# Mutating a minibinder against head decoration protein

Target, head decoration protein: MQKVFNEGRHAAEFLLWEQGITYSRDNIVIVSGAGILKAGTVLGKITTGGKYKPSTATGSDGAQTAAAVLLYDVDATSADVKVAAITRGAEVNGKILAYDATVDDDAKKAAKAVQLAAVGIIVR

Starting binder, 63 residues: GEEEEFSEEEVKEVKDYIEDLFKDSGDKELYEFALELLKKNRNRMTRNMKIYMRYKKEEKELQ

Modelled complex:
């Protein structure tokens, strides 16, 4: 019996629609120390330096405002990682998004959806 | 400039939804930040929130 293993990418399984690959996606830098992040992680932009990390529920470094959704798994434990993310013009499956541990109830997750709407990412 | 795309009534619908979304949680910071996003991005926020609200209503009705 010959088996064919599908090792295909599911990096964008959360992505339901985007206006265009060149418009909706940017290359971003995930900050060193952010750890291992799954595709679909809701990201915020750190104001100083402009790098990204998982969007926290609260805070003052800028990342408390959701601004992107990670397209691929990354390991940013020991180094900055340059990677593609959805930054605008898209609709995403809210059931398979990943959140920082501080986003731990439905109100905080709804707040992320509101923040993403402000940059043109619709959570459905 | 940015043209006014939505009536005051349409913006109010979004504002009321945001208020209801967070009032039971008691999280004033989340509510106030959402209102500030609406003020800064009136057309985009109103458009996108109306779409979001429609999906949430449809999801609830299918339950």

The site centres on a target helix running from A107 to V119, where alanines and V114 offer a largely nonpolar surface. Nearby lie the target's loop residues T58 and T65 and its strand residues E91, I122, V123 and R124. All structures and binding changes described here are computed from predicted interfaces, not measured.

Each design is made from the best one so far, the incumbent, and compared with it. Target residues are labelled as such, and all others belong to the binder.

## L to W at position 21

Tryptophan replaces L21, which sits in helix 1 and rests against target A110. It seems from the prediction that this variant binds far less strongly than the starting design, which remains the incumbent. No reliable pose emerges. The indole ring may be too bulky for such a close approach to the target helix.

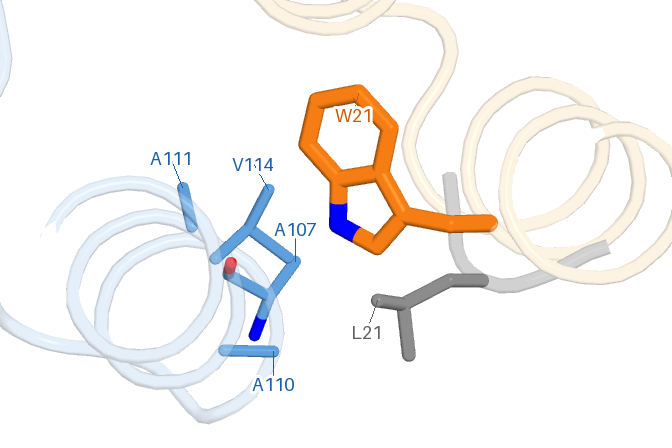
L to W at position 21, laid onto the earlier design's pose, with the old side chain gray, the new one orange and target A107, A110, A111 and V114 blue. Here and below, any dashes link polar atoms that lie close in one sampled model; some don't hold up in repeat predictions, and the text doesn't count them.

## M to A at position 45

Alanine replaces M45 of helix 3, which lies against target V114 and A118. Following this mutation, predicted binding is greatly reduced, and methionine stays. The variant cannot be placed with confidence, plausibly because a methyl group cannot cover the nonpolar patch that methionine reaches.

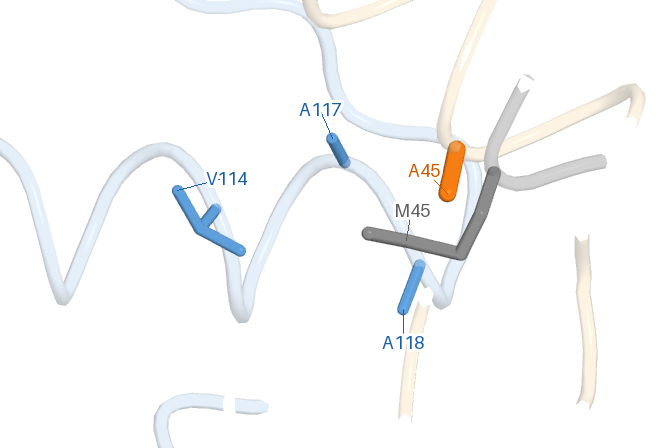
M to A at position 45, with target V114, A117 and A118.

## K to E at position 28 and F to E at position 33

Two glutamates enter helix 2, where K28 has no steady partner on the target and F33 leans on target T65 and Q115. The computed binding call is a gain, and this design becomes the incumbent.

E33 keeps both contacts and adds hydrogen bonds to the same residues, while M49 picks up target A117. E28 stays out of the interface. A carboxylate probably suits the hydroxyl and amide here better than a phenyl ring does, though the two mutations are not tested apart.

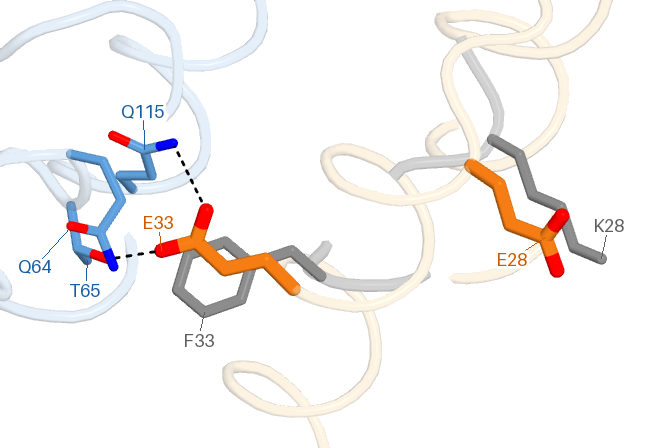
F to E at position 33 and K to E at position 28, with target Q64, T65 and Q115.

## Y to F at position 17, D to K at position 24 and E to Q at position 33

Y17 in helix 1 and D24 in the following loop make no lasting target contact, whereas E33 hydrogen-bonds to target T65 and Q115. The variant seems, as modelled, to bind more strongly than the incumbent, and all three mutations carry forward.

Q33 only grazes target Q115, and F17 and K24 find no steady partner. Elsewhere F22 gains target A110 and V114, L30 gains target A107, and M49 loses target A117. Better nonpolar packing may outweigh the lost hydrogen bonds, but no single mutation can be credited.

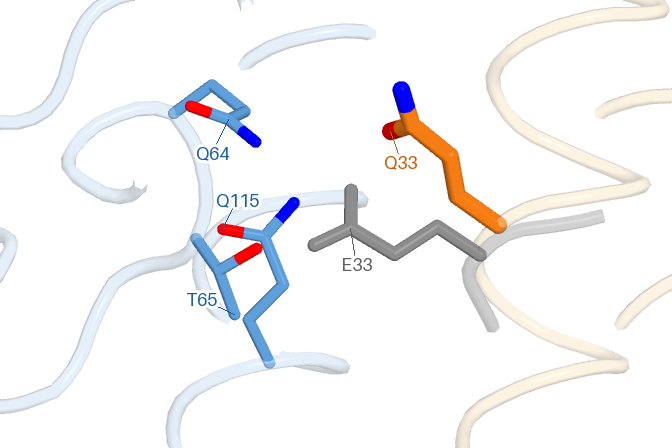
E to Q at position 33, with target Q64, T65 and Q115.

## L to S at position 37

Serine replaces L37 of helix 2, which covers target V114, Q115 and A118. After this mutation, modelled binding is reduced, so leucine is retained.

S37 just brushes target A118. F22 and L30 lose some packing, while L21 gains a contact and Q33 and Y55 gain hydrogen bonds. Serine is probably too short and polar to fill the leucine's place.

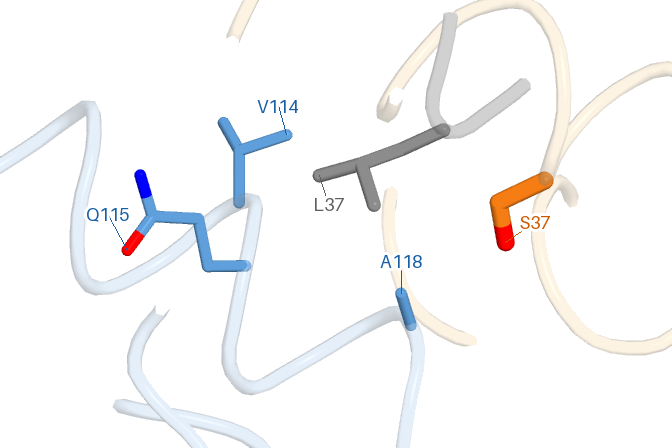
L to S at position 37, with target V114, Q115 and A118.

## E to R at position 29, L to Y at position 30 and L to I at position 37

In helix 2, E29 skims target T58, L30 meets target A107, K108 and A111, and L37 meets target V114, Q115 and A118. The predicted call is a large loss, and the incumbent stands. There is no trustworthy pose to inspect. Reshaping two packing leucines may spoil the fit, although the charge reversal could also contribute.

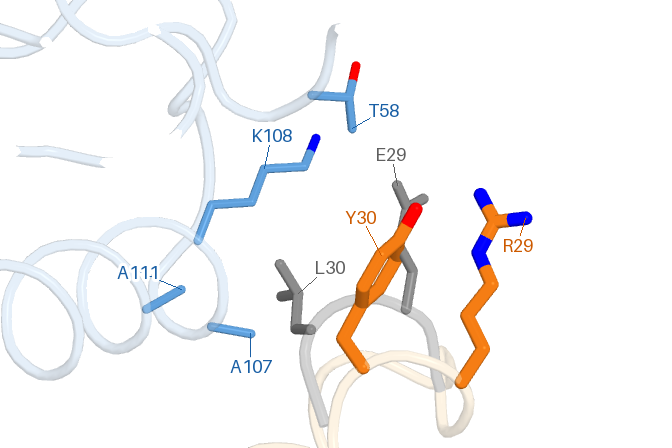
L to Y at position 30 and E to R at position 29, laid onto the earlier pose, with target T58, A107, K108 and A111.

## K to D at position 24, L to M at position 30 and M to A at position 45

K24 has no steady target contact, L30 sits against target A107, K108 and A111, and M45 against target V114 and A118. This variant appears in the prediction to bind far less strongly than the incumbent and is dropped. Its placement is uncertain. Alanine at position 45 is damaging by itself in the starting design, so it may suffice to explain this result.

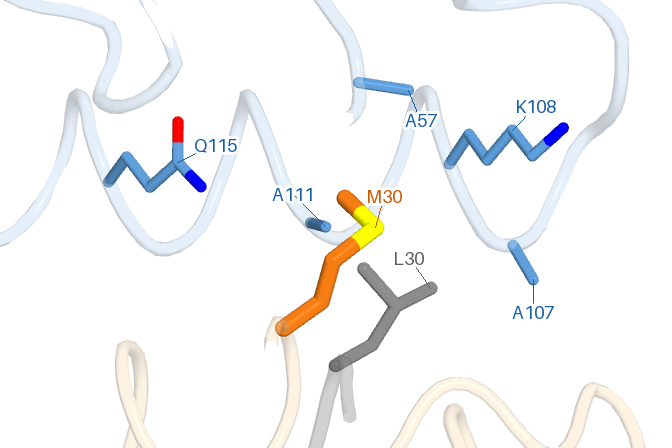
L to M at position 30, with target A57, A107, K108, A111 and Q115.

## Y to F at position 52

This mutation removes the hydroxyl from Y52 of helix 3, which contacts target A113 and V123. Following the change, computed binding is reduced, and tyrosine stays. F52 touches the same residues, so the contacts do not explain the loss.

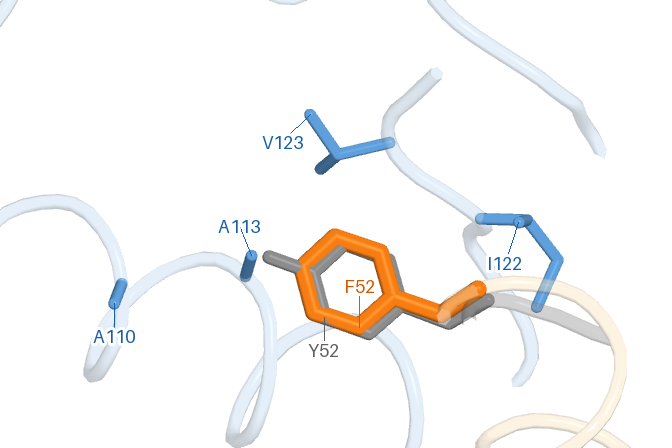
Y to F at position 52, with target A110, A113, I122 and V123.

## E to D at position 3, S to P at position 25, D to Q at position 27 and L to M at position 35

Of the loop residues E3, S25 and D27 and the helix 2 residue L35, only D27 reaches the interface, grazing target A107. The modelled binding call is a gain, and all four mutations join the incumbent.

Q27 keeps that faint contact, the others make no steady one, and F22 loses target V114. These contacts offer no explanation. Proline might stiffen the loop before helix 2, but its effect is not isolated.

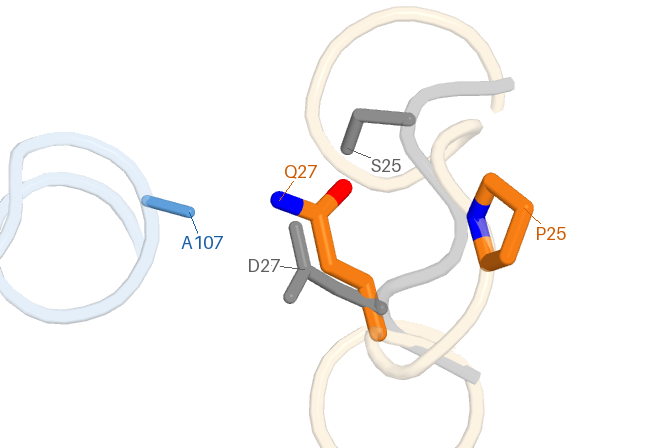
D to Q at position 27 and S to P at position 25, with target A107.

## L to F at position 21, Q to S at position 27, N to D at position 48 and Y to R at position 52

L21 touches target A110, Q27 skims target A107, and Y52 rests on target A113 and V123. N48 hydrogen-bonds to the backbone of target A117 and lies against that residue and target I122. The variant is predicted to bind much less strongly than the incumbent and is set aside.

No convincing pose results. Aspartate lacks asparagine's hydrogen-bond donor, and arginine brings charge to a nonpolar patch, so either could contribute, as could the ring at position 21.

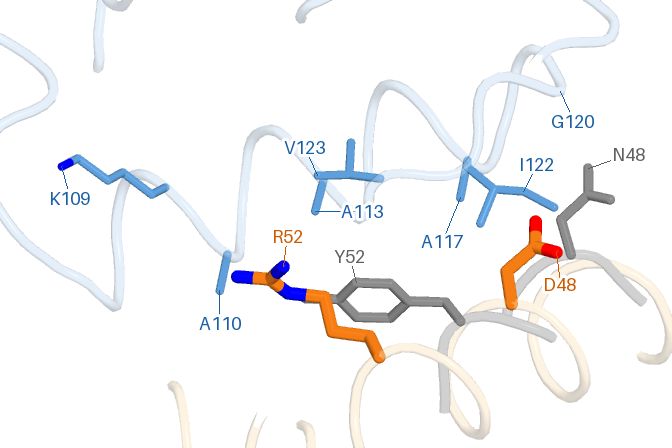
Y to R at position 52 and N to D at position 48, with target residues including A113, A117, I122 and V123.

## Q to V at position 33, I to V at position 51 and Y to L at position 55

Q33 brushes target Q115. In helix 3, I51 and Y55 both contact target I122, and Y55 also lies along target R124 and hydrogen-bonds to it and to target E91. With these mutations, expected binding is reduced, and none is kept.

V33 settles against target T65 and Q115, but V51 scarcely reaches target I122, and L55 retains only packing with target R124. R44 also loses its hydrogen bond to the backbone of target A118. The thinner helix 3 contacts are the likely cause.

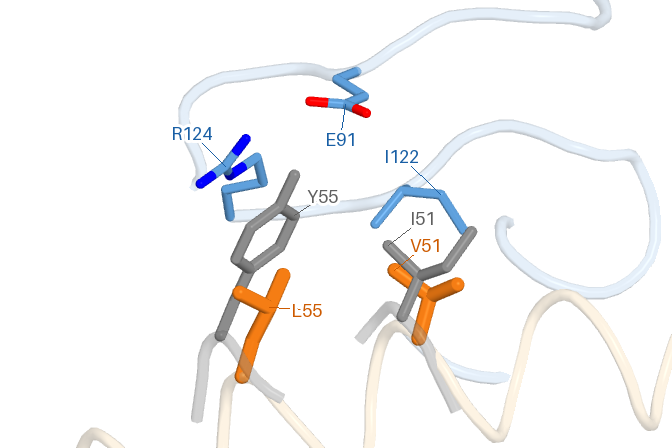
Y to L at position 55 and I to V at position 51, with target E91, I122 and R124.

## L to I at position 21, Q to F at position 27, A to L at position 34 and L to Y at position 37

L21 meets target A110, and L37 meets target V114, Q115 and A118. Q27 and A34 lightly touch target A107 and V114, respectively. The computed call is a large loss, leaving the incumbent in place. The binder has no dependable pose. Three side chains grow, so crowding against the target helix is plausible.

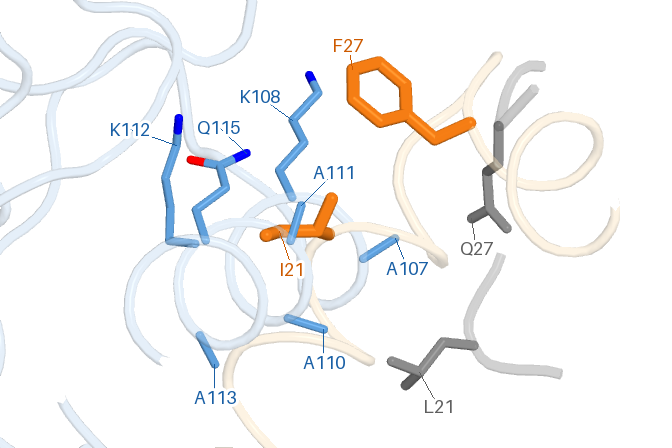
L to I at position 21 and Q to F at position 27, laid onto the earlier pose, with target residues including A107, A110 and A111.

## L to P at position 21, Q to F at position 27, Y to I at position 52 and E to D at position 59

L21 lies on target A110 and Y52 on target A113 and V123, while Q27 grazes target A107 and E59 grazes target K95. As modelled, the variant seems to bind far less strongly than the incumbent, and it is discarded. No clear pose is found. Proline may disrupt helix 1, and isoleucine may be a poor substitute for the tyrosine ring.

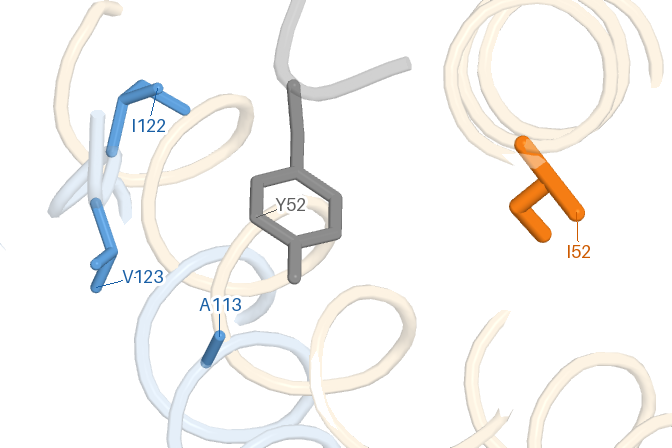
Y to I at position 52, laid onto the earlier pose, with target A113, I122 and V123.

## L to K at position 30

Lysine replaces L30, which now sits against target A107 and K108. Following this mutation, predicted binding falls sharply, and leucine stays. The complex cannot be modelled reliably. A positive charge probably fares badly in a packed position beside target K108.

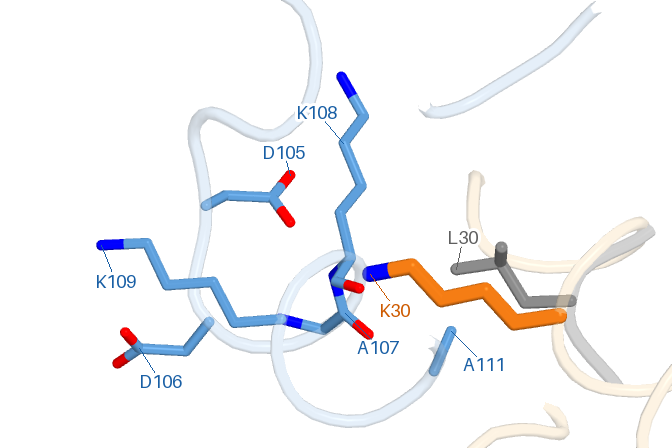
L to K at position 30, laid onto the earlier pose, with target residues including A107, K108 and A111.

## Q to V at position 33

Valine replaces Q33, which makes only glancing contact with target Q115. The predicted binding call is essentially no change, and the incumbent keeps glutamine. V33 touches target Q115 just as lightly. This suggests that the earlier loss involving this mutation comes from position 51, position 55 or both.

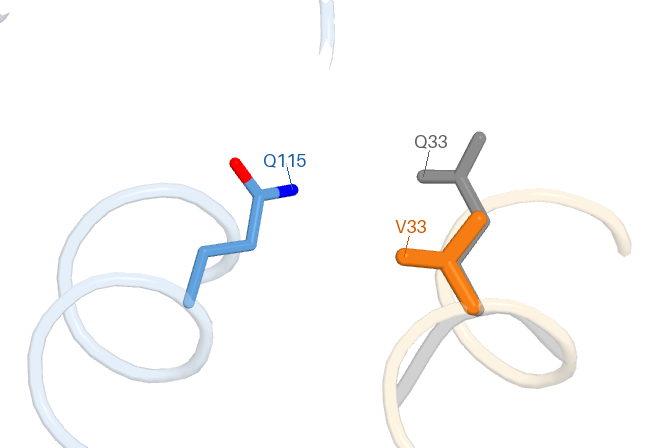
Q to V at position 33, with target Q115.

## A to V at position 34 and L to V at position 37

Two valines enter helix 2, where A34 skims target V114 and L37 covers target V114, Q115 and A118. The variant is expected to bind far less strongly than the incumbent and is not adopted.

V34 presses against target A111 and V114, F22 regains target V114, and Q33 hydrogen-bonds to the backbone of target A57. V37, however, hardly reaches target T65, Q115 and A118. Losing the leucine's packing probably outweighs the additions, and beta-branched valines may also destabilize the helix.

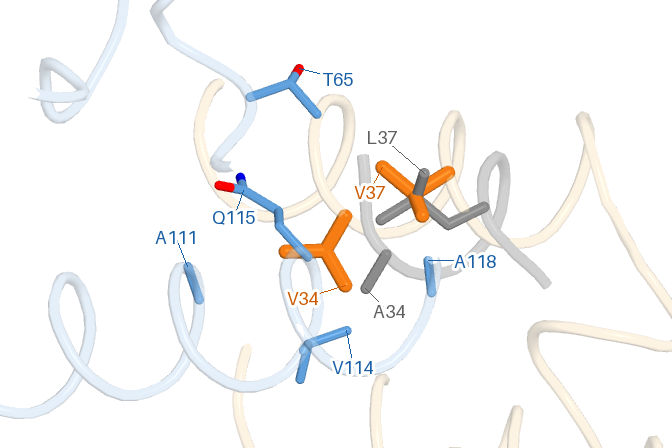
L to V at position 37 and A to V at position 34, with target T65, A111, V114, Q115 and A118.

## F to M at position 6

Methionine replaces F6, a residue in the N-terminal loop with no steady target contact. After this mutation, computed binding is enhanced, and the design becomes the incumbent. M6 also stays off the target, but L37 gains target T65 and M49 gains target A117. The effect is presumably indirect, perhaps a shift in how the helices sit.

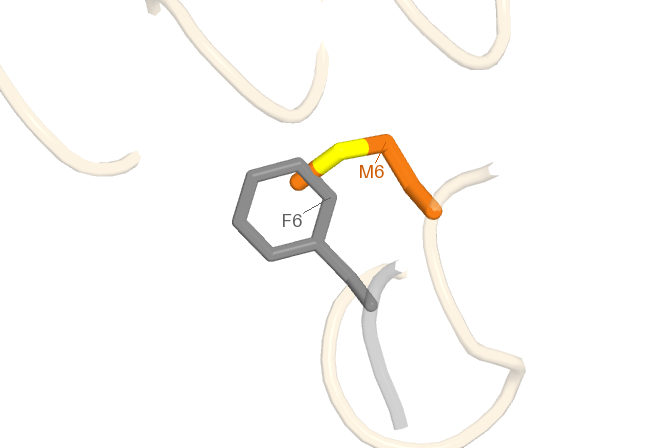
F to M at position 6, with no target residue near enough to draw.

## K to Q at position 12, F to Y at position 17 and P to G at position 25

K12 and F17 lie in helix 1 and P25 in the next loop, and none holds a steady contact with the target. The modelled call is a large loss, so the incumbent is unchanged. No reliable pose emerges, and direct contacts cannot account for that. Glycine may loosen the loop, or the added hydroxyl may disturb the binder's own packing.

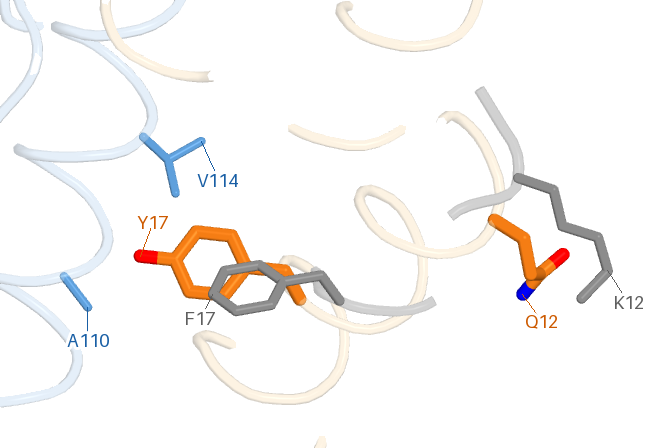
F to Y at position 17 and K to Q at position 12, laid onto the earlier pose, with target A110 and V114.

## Y to W at position 52 and Y to W at position 55

Y52 rests on target A113 and V123, while Y55 hydrogen-bonds to target E91 and contacts target E91, I122 and R124. It seems from the prediction that the double tryptophan variant binds far less strongly than the incumbent, and both tyrosines stay.

W52 contacts target A113, V114 and I122 and hydrogen-bonds to the backbone of target V123, but W55 keeps only target R124. L21 loses target A110, and R44 loses its bond to the backbone of target A118. The larger rings may shift the binder at the expense of contacts elsewhere.

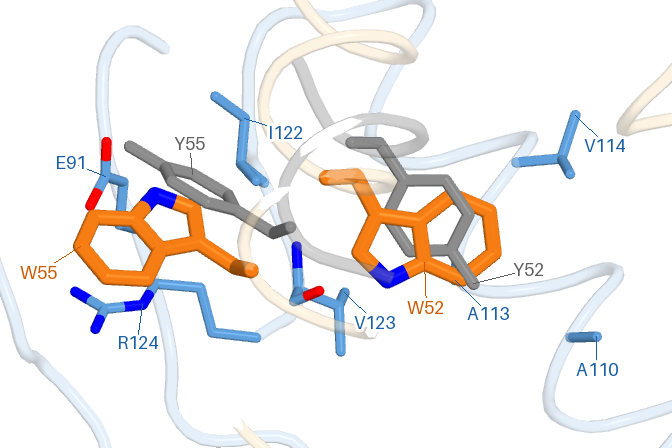
Y to W at positions 52 and 55, with target residues including E91, A113, I122, V123 and R124.

## The final design and what the target favors

The best design is the incumbent formed by F to M at position 6, and it is predicted to bind far more strongly than the start. It also carries D3, F17, K24, P25, Q27, E28, Q33 and M35.

Final sequence: GEDEEMSEEEVKEVKDFIEDLFKKPGQEELYEQAMELLKKNRNRMTRNMKIYMRYKKEEKELQ

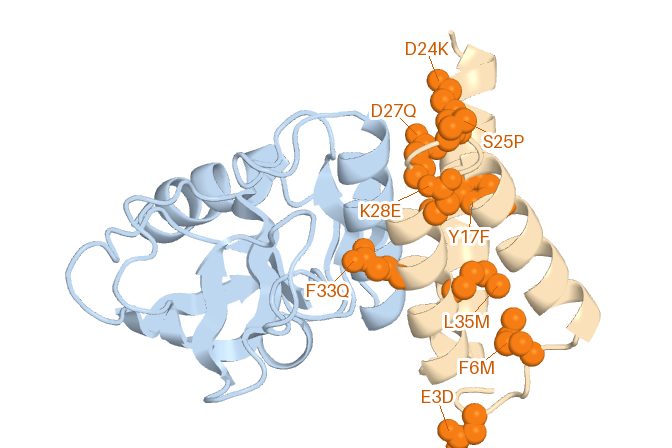
The final complex, with the target pale blue, the binder pale orange and side chains that differ from the start as orange spheres.

The predictions favor nonpolar side chains along the target's alanine-rich helix. Single mutations support leucine at positions 21, 30 and 37 and methionine at 45, and F22 and M49 complete that surface. R44 and N48 add hydrogen bonds to the backbone of target A118 and A117, though neither is tested alone. Against the target's strand residues, the favored set is I51, Y52 and Y55, with the last combining ring packing and a hydrogen bond to target E91.

Position 33 is more permissive, with glutamine and valine faring alike. Every predicted gain leaves the central contact residues unchanged and includes a mutation away from the interface, so supporting residues such as M6, and possibly F17 and P25, also deserve attention.

The predictions argue against tryptophan at position 21, lysine at 30, short side chains at 37 or 45, and replacing Y52, even with phenylalanine. Designs that replace Y55 also fare worse, although always alongside other mutations.